# Worked Examples at the Interface of a CRP-like cAMP-Binding Protein

The target is a CRP-like cAMP-binding protein from Streptosporangiales, possibly only one domain of it. Its sequence: MAAISVTERRALLAAAFPRRFERGTVFIRVGEPAKEAYVVVSGYVKVMAGNPEGNTALLAIRTAGDMVGEFAVLDGGPRSATVQAAGQVVVAAIPADVLHDFLADHPGTARAVQNGVTAKMRESIRHRADLNGVPVNLRLARVLHKLAGCYGRDDAEGLVLAVPLSQADLAALVGATEQSIRRGLAALREQGVITARYRRLIVKDMFRLQTLVDTGPEPPLHERITR

The binder is an 81-residue minibinder. Its starting sequence: SSLEEERELIAKEMQEMFIEVFDKYPDNPEMAIEEALRNIKQGTYDPEIQAVYFKALEAIKKDPSLINNPEFFRELAKEVQ

The two are predicted to dock like this:
């Protein structure tokens, strides 16, 4: 997401209402009308295709600085996805009319929101393209590399993924079966690339993980990452 | 050895999870068992580690005092390759 000036961010957050959610709380439900958008202040949220009570698939992880729930506010349509707290989460709730007025008065912030929406669109296109040509194990390596790069924290054992993702969550992000994910994770563990303990998925060898990502079949819209 | 170090961490983390869950429900062990099941399914990624957690749960169902026995968890962790 493009940077918003400190002054504009402060002004937007001053018009917002803080909300706290515990792990598992659903605060946006697909299909419902939107009254507000949210900026994540701290923690992680899961963006899902359906509700947790039924069949659902994880579409994305969002964290501090990300906006969620803006699509329905911006286009007047129903909520396009369900959003659930993945742990303790603090968000800034921005009423729909407040957001519209703010964006009208602040072109820089409006561009930042637009760039956030287009970035989400590009990521979706890239994921869809990967499903058509990239083998499961390479898709798993790409997902783990992204999660470690975006959400990893340094620890004595390596980069610890802070988001508690189930095997079903990983399977949905990768676009594969849970059995394929279990096999892929076991292979990475045997190679010394990861370790996986209770609530701790750790990338032990980021260099080897990067090598696996770089040596796969031709990626559809391979994004240049830091080298 | 790095495998022995990993096993020690597994044993410690496993014991801590069971202590936390059973302390949360001191008068309702059935709820503690149900939450432990959910925690294992959601929080373990490696099939060998998950199997060890399920073995621990089954043993604790029969003898809850095992939760306070670090050697019990260390012996189970040795099953992880």

All structures here are computed, not measured. So is each verdict on binding, which rests on how favorably a structure prediction model rates the interface.

The site centers on a target stretch from Thr195 to Leu201, with Arg197, Arg199 and Arg200 supplying positive charge and Tyr198 an aromatic ring. Beside it lie the loop residues Glu157, Leu165 and Ser166, and the helix residue Arg189. In the starting pose, binder helix 1 runs along Arg197 with Leu9, Ile10 and Glu13, while Met17, Asn39 and Tyr53 meet Tyr198. Binder Tyr45, in a loop, reaches Leu165 and Leu201. The starting design is the first template, and each mutant is compared with the template of the moment.

## 1. Positions 6 and 64

What happens with arginine in place of Glu6, on helix 1, and leucine in place of Pro64, on helix 4?

Result: the mutant is far more likely to bind, by the model, and becomes the template. Glu6 hydrogen-bonds to target Thr195. Arg6 keeps that bond, adds one to the backbone of Ala196, and forms a salt bridge with Glu157. Opposite charges plausibly help here. Position 64 has no steady target contact before or after, but the swaps are made together, so their shares cannot be separated.

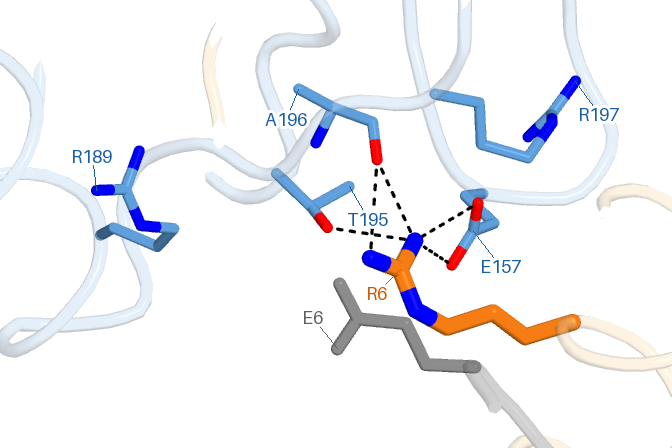
Arginine in place of Glu6, with the old side chain gray, the new one orange, and target residues Glu157, Arg189, Thr195, Ala196 and Arg197 blue. Here and below, any dashes link polar atoms that lie close in one sampled model; the text follows the consensus of the predictions, so the two can differ.

## 2. Aspartate at position 6

What does aspartate in place of Arg6 do?

Result: by the model, this mutant is far less likely to bind, and the template stays. The salt bridge to target Glu157 and the hydrogen bonds to Thr195 and Ala196 all disappear. Asp6 instead sits close to Glu157, and two negative charges side by side probably repel.

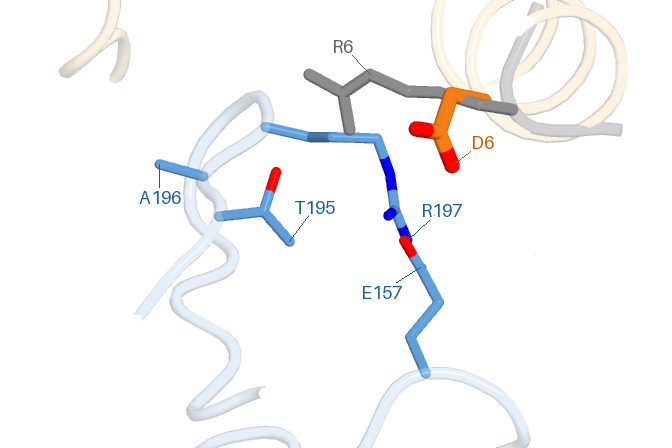
Aspartate in place of Arg6, with target residues Glu157, Thr195, Ala196 and Arg197.

## 3. Positions 9 and 45

Can the template take isoleucine in place of Leu9, on helix 1, together with glutamate in place of Tyr45, in the loop after helix 2?

Result: far less likely to bind, by the model; the template is kept. Ile9 still packs against target Arg197, as Leu9 does. Tyr45 loses more: its side-chain hydrogen bond to the backbone of Leu165 and its packing on Leu165, Leu170, Ala196, Arg199 and Leu201. Glu45 gains a salt bridge with Arg189 and touches Gln167 and Leu185. A charged chain is probably a poor substitute for an aromatic one beside these leucines, though the paired swaps leave the blame unassigned.

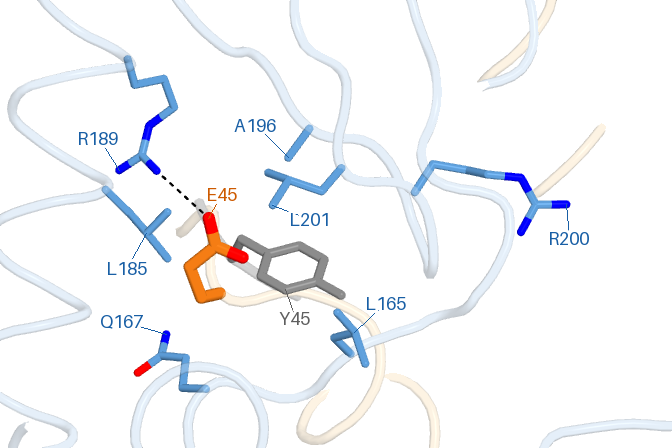
Glutamate in place of Tyr45, with target residues Leu165, Gln167, Leu185, Arg189, Ala196, Arg200 and Leu201.

## 4. Methionine at position 1

Does methionine in place of Ser1, at the loose start of the chain, change the outcome?

Result: the mutant is about as likely to bind as the template, by the model, and is not carried forward. Ser1 has no steady target contact, whereas Met1 packs against target Ala156 and Glu157. The added contact brings no predicted gain, and the contacts alone do not say why.

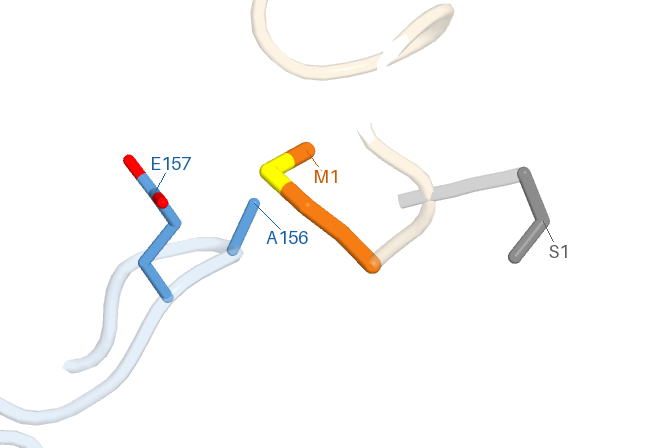
Methionine in place of Ser1, the old binder laid onto the new pose, with target residues Ala156 and Glu157.

## 5. Positions 45 and 47

How does the template respond to valine in place of Tyr45 and alanine in place of Pro47, at the start of helix 3?

Result: the model makes this mutant far less likely to bind, so the template is unchanged. Val45 keeps contact with target Leu170 and Leu201 but loses the rest, including the hydrogen bond to Leu165. Pro47 only grazes Arg189; Ala47 packs on Arg182. The salt bridge from binder Arg6 to Glu157 also goes. Valine is smaller and lacks a hydroxyl, which may explain part of the loss, but the two swaps are not separated.

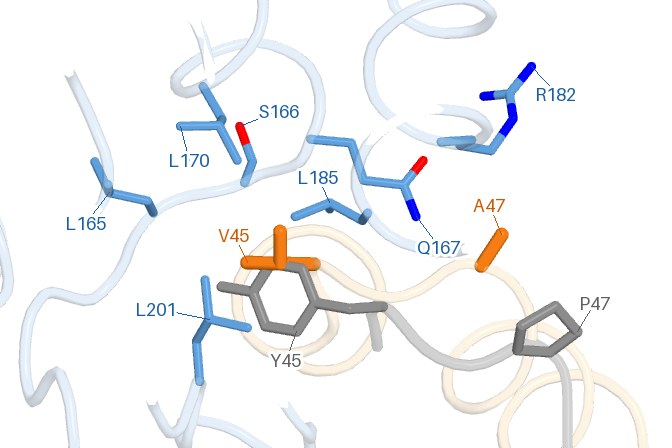
Valine in place of Tyr45 and alanine in place of Pro47, with target residues Leu165, Ser166, Gln167, Leu170, Arg182, Leu185 and Leu201.

## 6. Arginine at position 43

Gly43 lies at the end of helix 2. What if arginine takes its place?

Result: far less likely to bind, by the model, and the template stays. Gly43 pairs backbone to backbone with target Arg199. For the mutant, the model settles on no dependable placement, so its contacts cannot be read. A positive side chain near Arg199 may well meet repulsion.

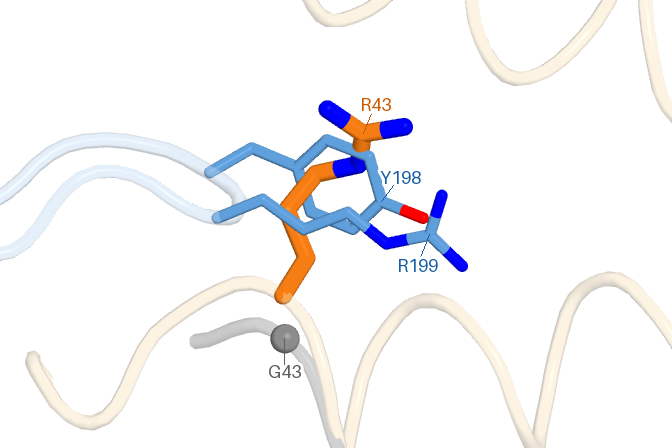
Arginine in place of Gly43, laid onto the earlier design's pose, with target residues Tyr198 and Arg199.

## 7. Positions 39 and 47

What follows from proline in place of Asn39, on helix 2, and glutamate in place of Pro47?

Result: this mutant is much less likely to bind, by the model; the template holds. Asn39 packs on target Tyr198 and hydrogen-bonds to Arg199, while Pro39 has only glancing contact with both. At position 47 the contact is marginal either way, shifting from Arg189 to Arg182. Proline tends to disturb helices, a possible cause, but the double swap does not isolate it.

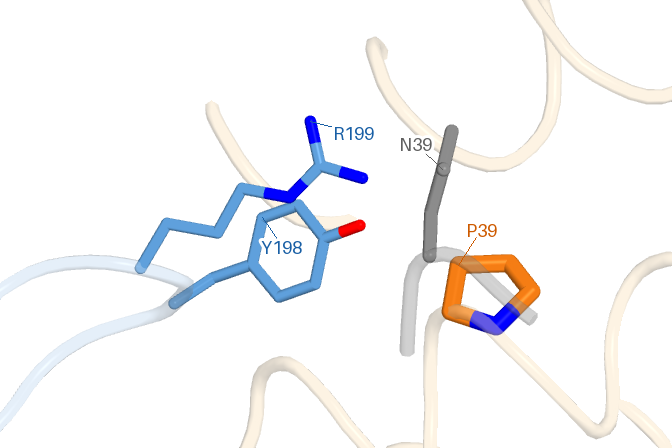
Proline in place of Asn39, with target residues Tyr198 and Arg199.

## 8. Threonine at position 13

What does threonine in place of Glu13, midway along helix 1, do?

Result: by the model, binding becomes far less likely, and the template is retained. Glu13 forms salt bridges with target Arg197 and Arg200. The mutant has no reliably predicted pose to compare. Threonine carries no charge, so it cannot replace those salt bridges, which likely matters here.

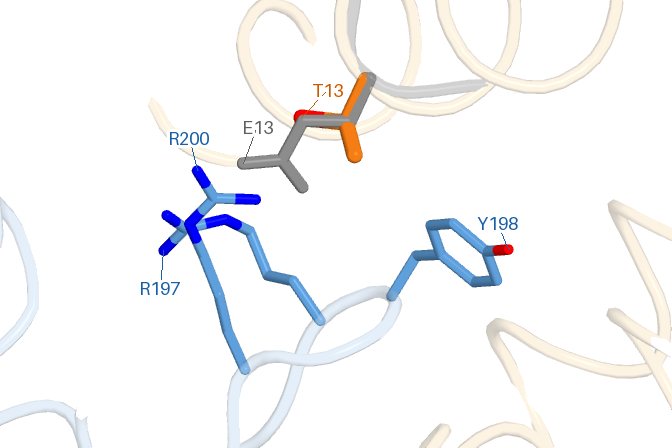
Threonine in place of Glu13, laid onto the earlier design's pose, with target residues Arg197, Tyr198 and Arg200.

## 9. Glutamate at position 17

Is glutamate in place of Met17, one turn further along helix 1, tolerated?

Result: no; the mutant is far less likely to bind, by the model, and the template stays. Met17 packs on target Tyr198. Glu17 does too, and even adds a hydrogen bond to it. Elsewhere, binder Tyr45 loses its packing on Ala196 and Asp46 its packing on Arg189. Trading a nonpolar chain for a charged one against an aromatic ring is a likely cost.

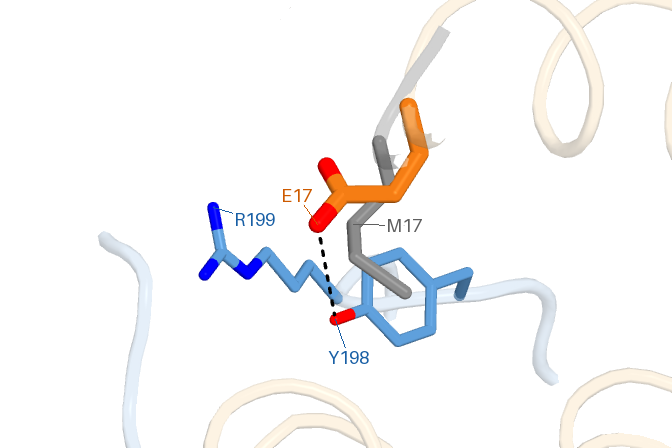
Glutamate in place of Met17, with target residues Tyr198 and Arg199.

## 10. Alanine at position 49

What is the effect of alanine in place of Ile49, on helix 3?

Result: a mutant far less likely to bind, by the model, which leaves the template as it is. Ile49 makes only slight contact with target Ala196, and the mutant's pose is too uncertain to interpret. So small a contact does not explain so large a drop.

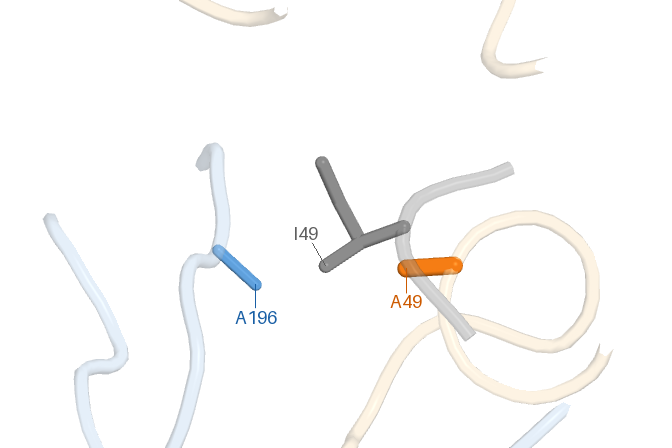
Alanine in place of Ile49, with target residue Ala196.

## 11. Glutamine at position 53

Tyr53 sits further along helix 3. Can glutamine stand in for it?

Result: far less likely to bind, by the model; the template is not replaced. Tyr53 packs on target Tyr198, and Gln53 hardly reaches it. Binder Tyr45 also shifts, giving up Leu165 and Arg199 for Gln167 and Leu185. Glutamine has no aromatic ring to set against Tyr198, the probable weakness.

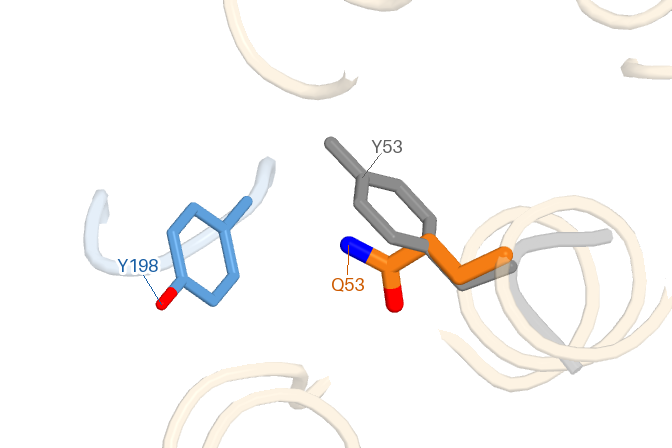
Glutamine in place of Tyr53, with target residue Tyr198.

## 12. Proline at position 45

With no other change, what does proline in place of Tyr45 do?

Result: the mutant is far less likely to bind, by the model, and the template remains. Tyr45's hydrogen bond to the backbone of target Leu165 and its broad packing have no readable replacement, because the new pose is not trustworthy. Proline offers neither an aromatic ring nor a hydroxyl, which probably counts against it.

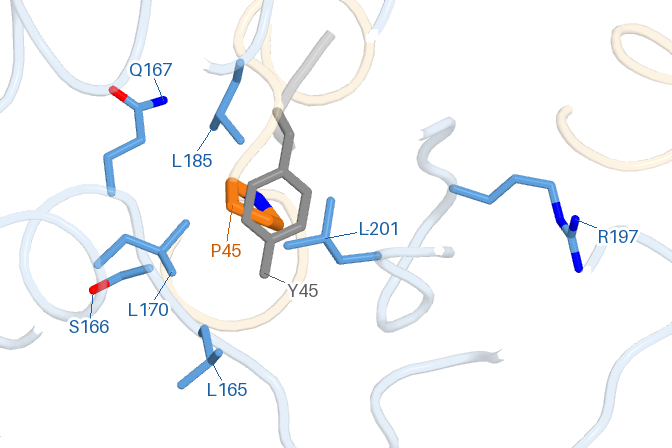
Proline in place of Tyr45, with target residues Leu165, Ser166, Gln167, Leu170, Leu185, Arg197 and Leu201.

## 13. Leucine at position 6

Would leucine in place of Arg6 serve?

Result: it makes binding far less likely, by the model, so the template is kept. Arg6 holds target Glu157 by a salt bridge and hydrogen-bonds to Thr195 and Ala196. No firm pose emerges for the mutant. Leucine is nonpolar and can make neither kind of contact with its side chain, a reasonable explanation.

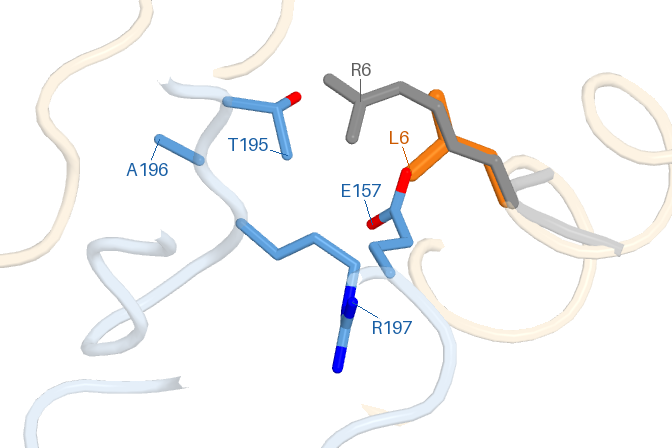
Leucine in place of Arg6, laid onto the earlier design's pose, with target residues Glu157, Thr195, Ala196 and Arg197.

## 14. Tryptophan at position 53

How does tryptophan in place of Tyr53 compare?

Result: less likely to bind, by the model, though the drop is not among the large ones; the template stays. Trp53 still packs on target Tyr198. Around it, binder Glu13 loses its salt bridge with Arg200 and Tyr45 its packing on Leu165, while Gln42 gains a hydrogen bond to Ser166. The bulkier ring may fit less well.

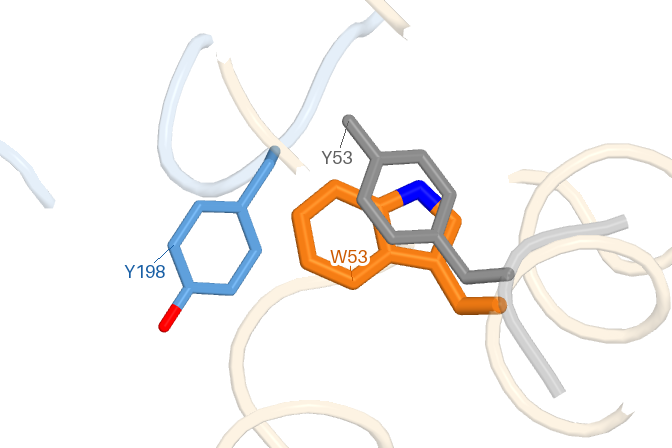
Tryptophan in place of Tyr53, with target residue Tyr198.

## 15. Tyrosine at position 6

And tyrosine in place of Arg6?

Result: far less likely to bind, by the model, with the template unchanged. Again the salt bridge to target Glu157 is at stake, and again the mutant's pose cannot be relied on. Tyrosine can hydrogen-bond but lacks arginine's positive charge, the likely shortfall beside a glutamate.

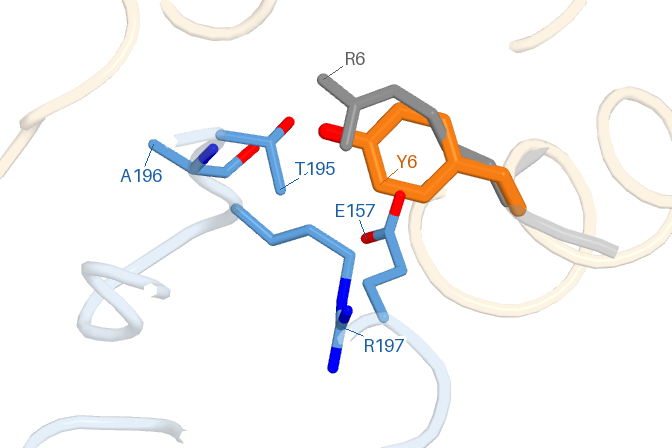
Tyrosine in place of Arg6, laid onto the earlier design's pose, with target residues Glu157, Thr195, Ala196 and Arg197.

## 16. Tyrosine at position 43

What does tyrosine in place of Gly43 do at the end of helix 2?

Result: the mutant is more likely to bind, by the model, and becomes the template. Tyr43 keeps the backbone pairing with target Arg199 and packs on Pro164, Leu165, Ser166, Tyr198 and Arg199. Neighboring Gln42 gains hydrogen bonds to Ser166 and Gln167, while Asn39 loses its bond to Arg199. An uncharged aromatic chain probably adds useful contact surface here.

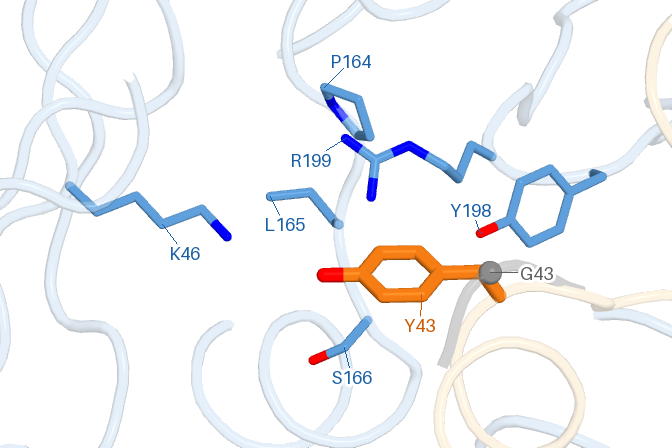
Tyrosine in place of Gly43, with target residues Lys46, Pro164, Leu165, Ser166, Tyr198 and Arg199.

## The best design

The last template is the best design overall, far more likely to bind than the starting one, by the model. It carries Arg6, Tyr43 and Leu64. Its sequence: SSLEERRELIAKEMQEMFIEVFDKYPDNPEMAIEEALRNIKQYTYDPEIQAVYFKALEAIKKDLSLINNPEFFRELAKEVQ

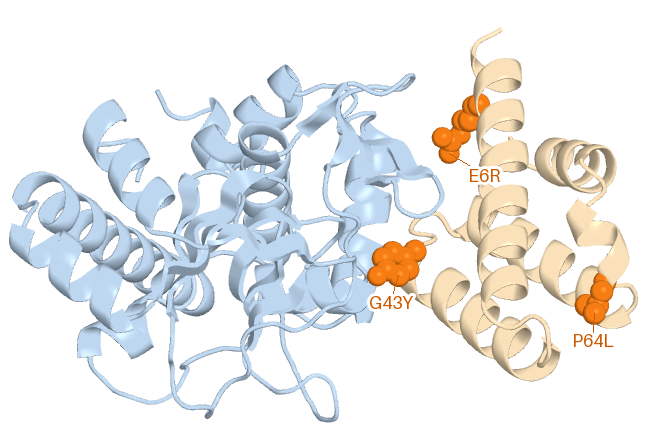
The whole final complex, with the target pale blue, the binder pale orange, and the side chains that differ from the start as orange spheres.

## What this target wants from a binder

The predictions favor matching charge along helix 1. Position 6 wants arginine facing target Glu157: aspartate, leucine and tyrosine all fare far worse. Position 13 wants a negative chain for Arg197 and Arg200, as the threonine swap suggests.

Around target Tyr198, they favor a nonpolar chain at 17 and an aromatic one at 53, with tyrosine preferred to tryptophan. Position 45 favors tyrosine, which combines packing near Leu165 and Leu201 with a hydrogen bond; proline alone is enough to spoil it. Position 43 gains from tyrosine but not from arginine, so added size is acceptable where added positive charge seems not to be.

Some lessons stay open. Ile49 matters for reasons its contacts do not show, Asn39 is tested only alongside another swap, and the value of Leu64 is never isolated. Extra contact at the chain's start earns nothing. What to avoid, then, is negative charge beside Glu157, positive charge beside Arg199, and the loss of the aromatic rings at 45 and 53.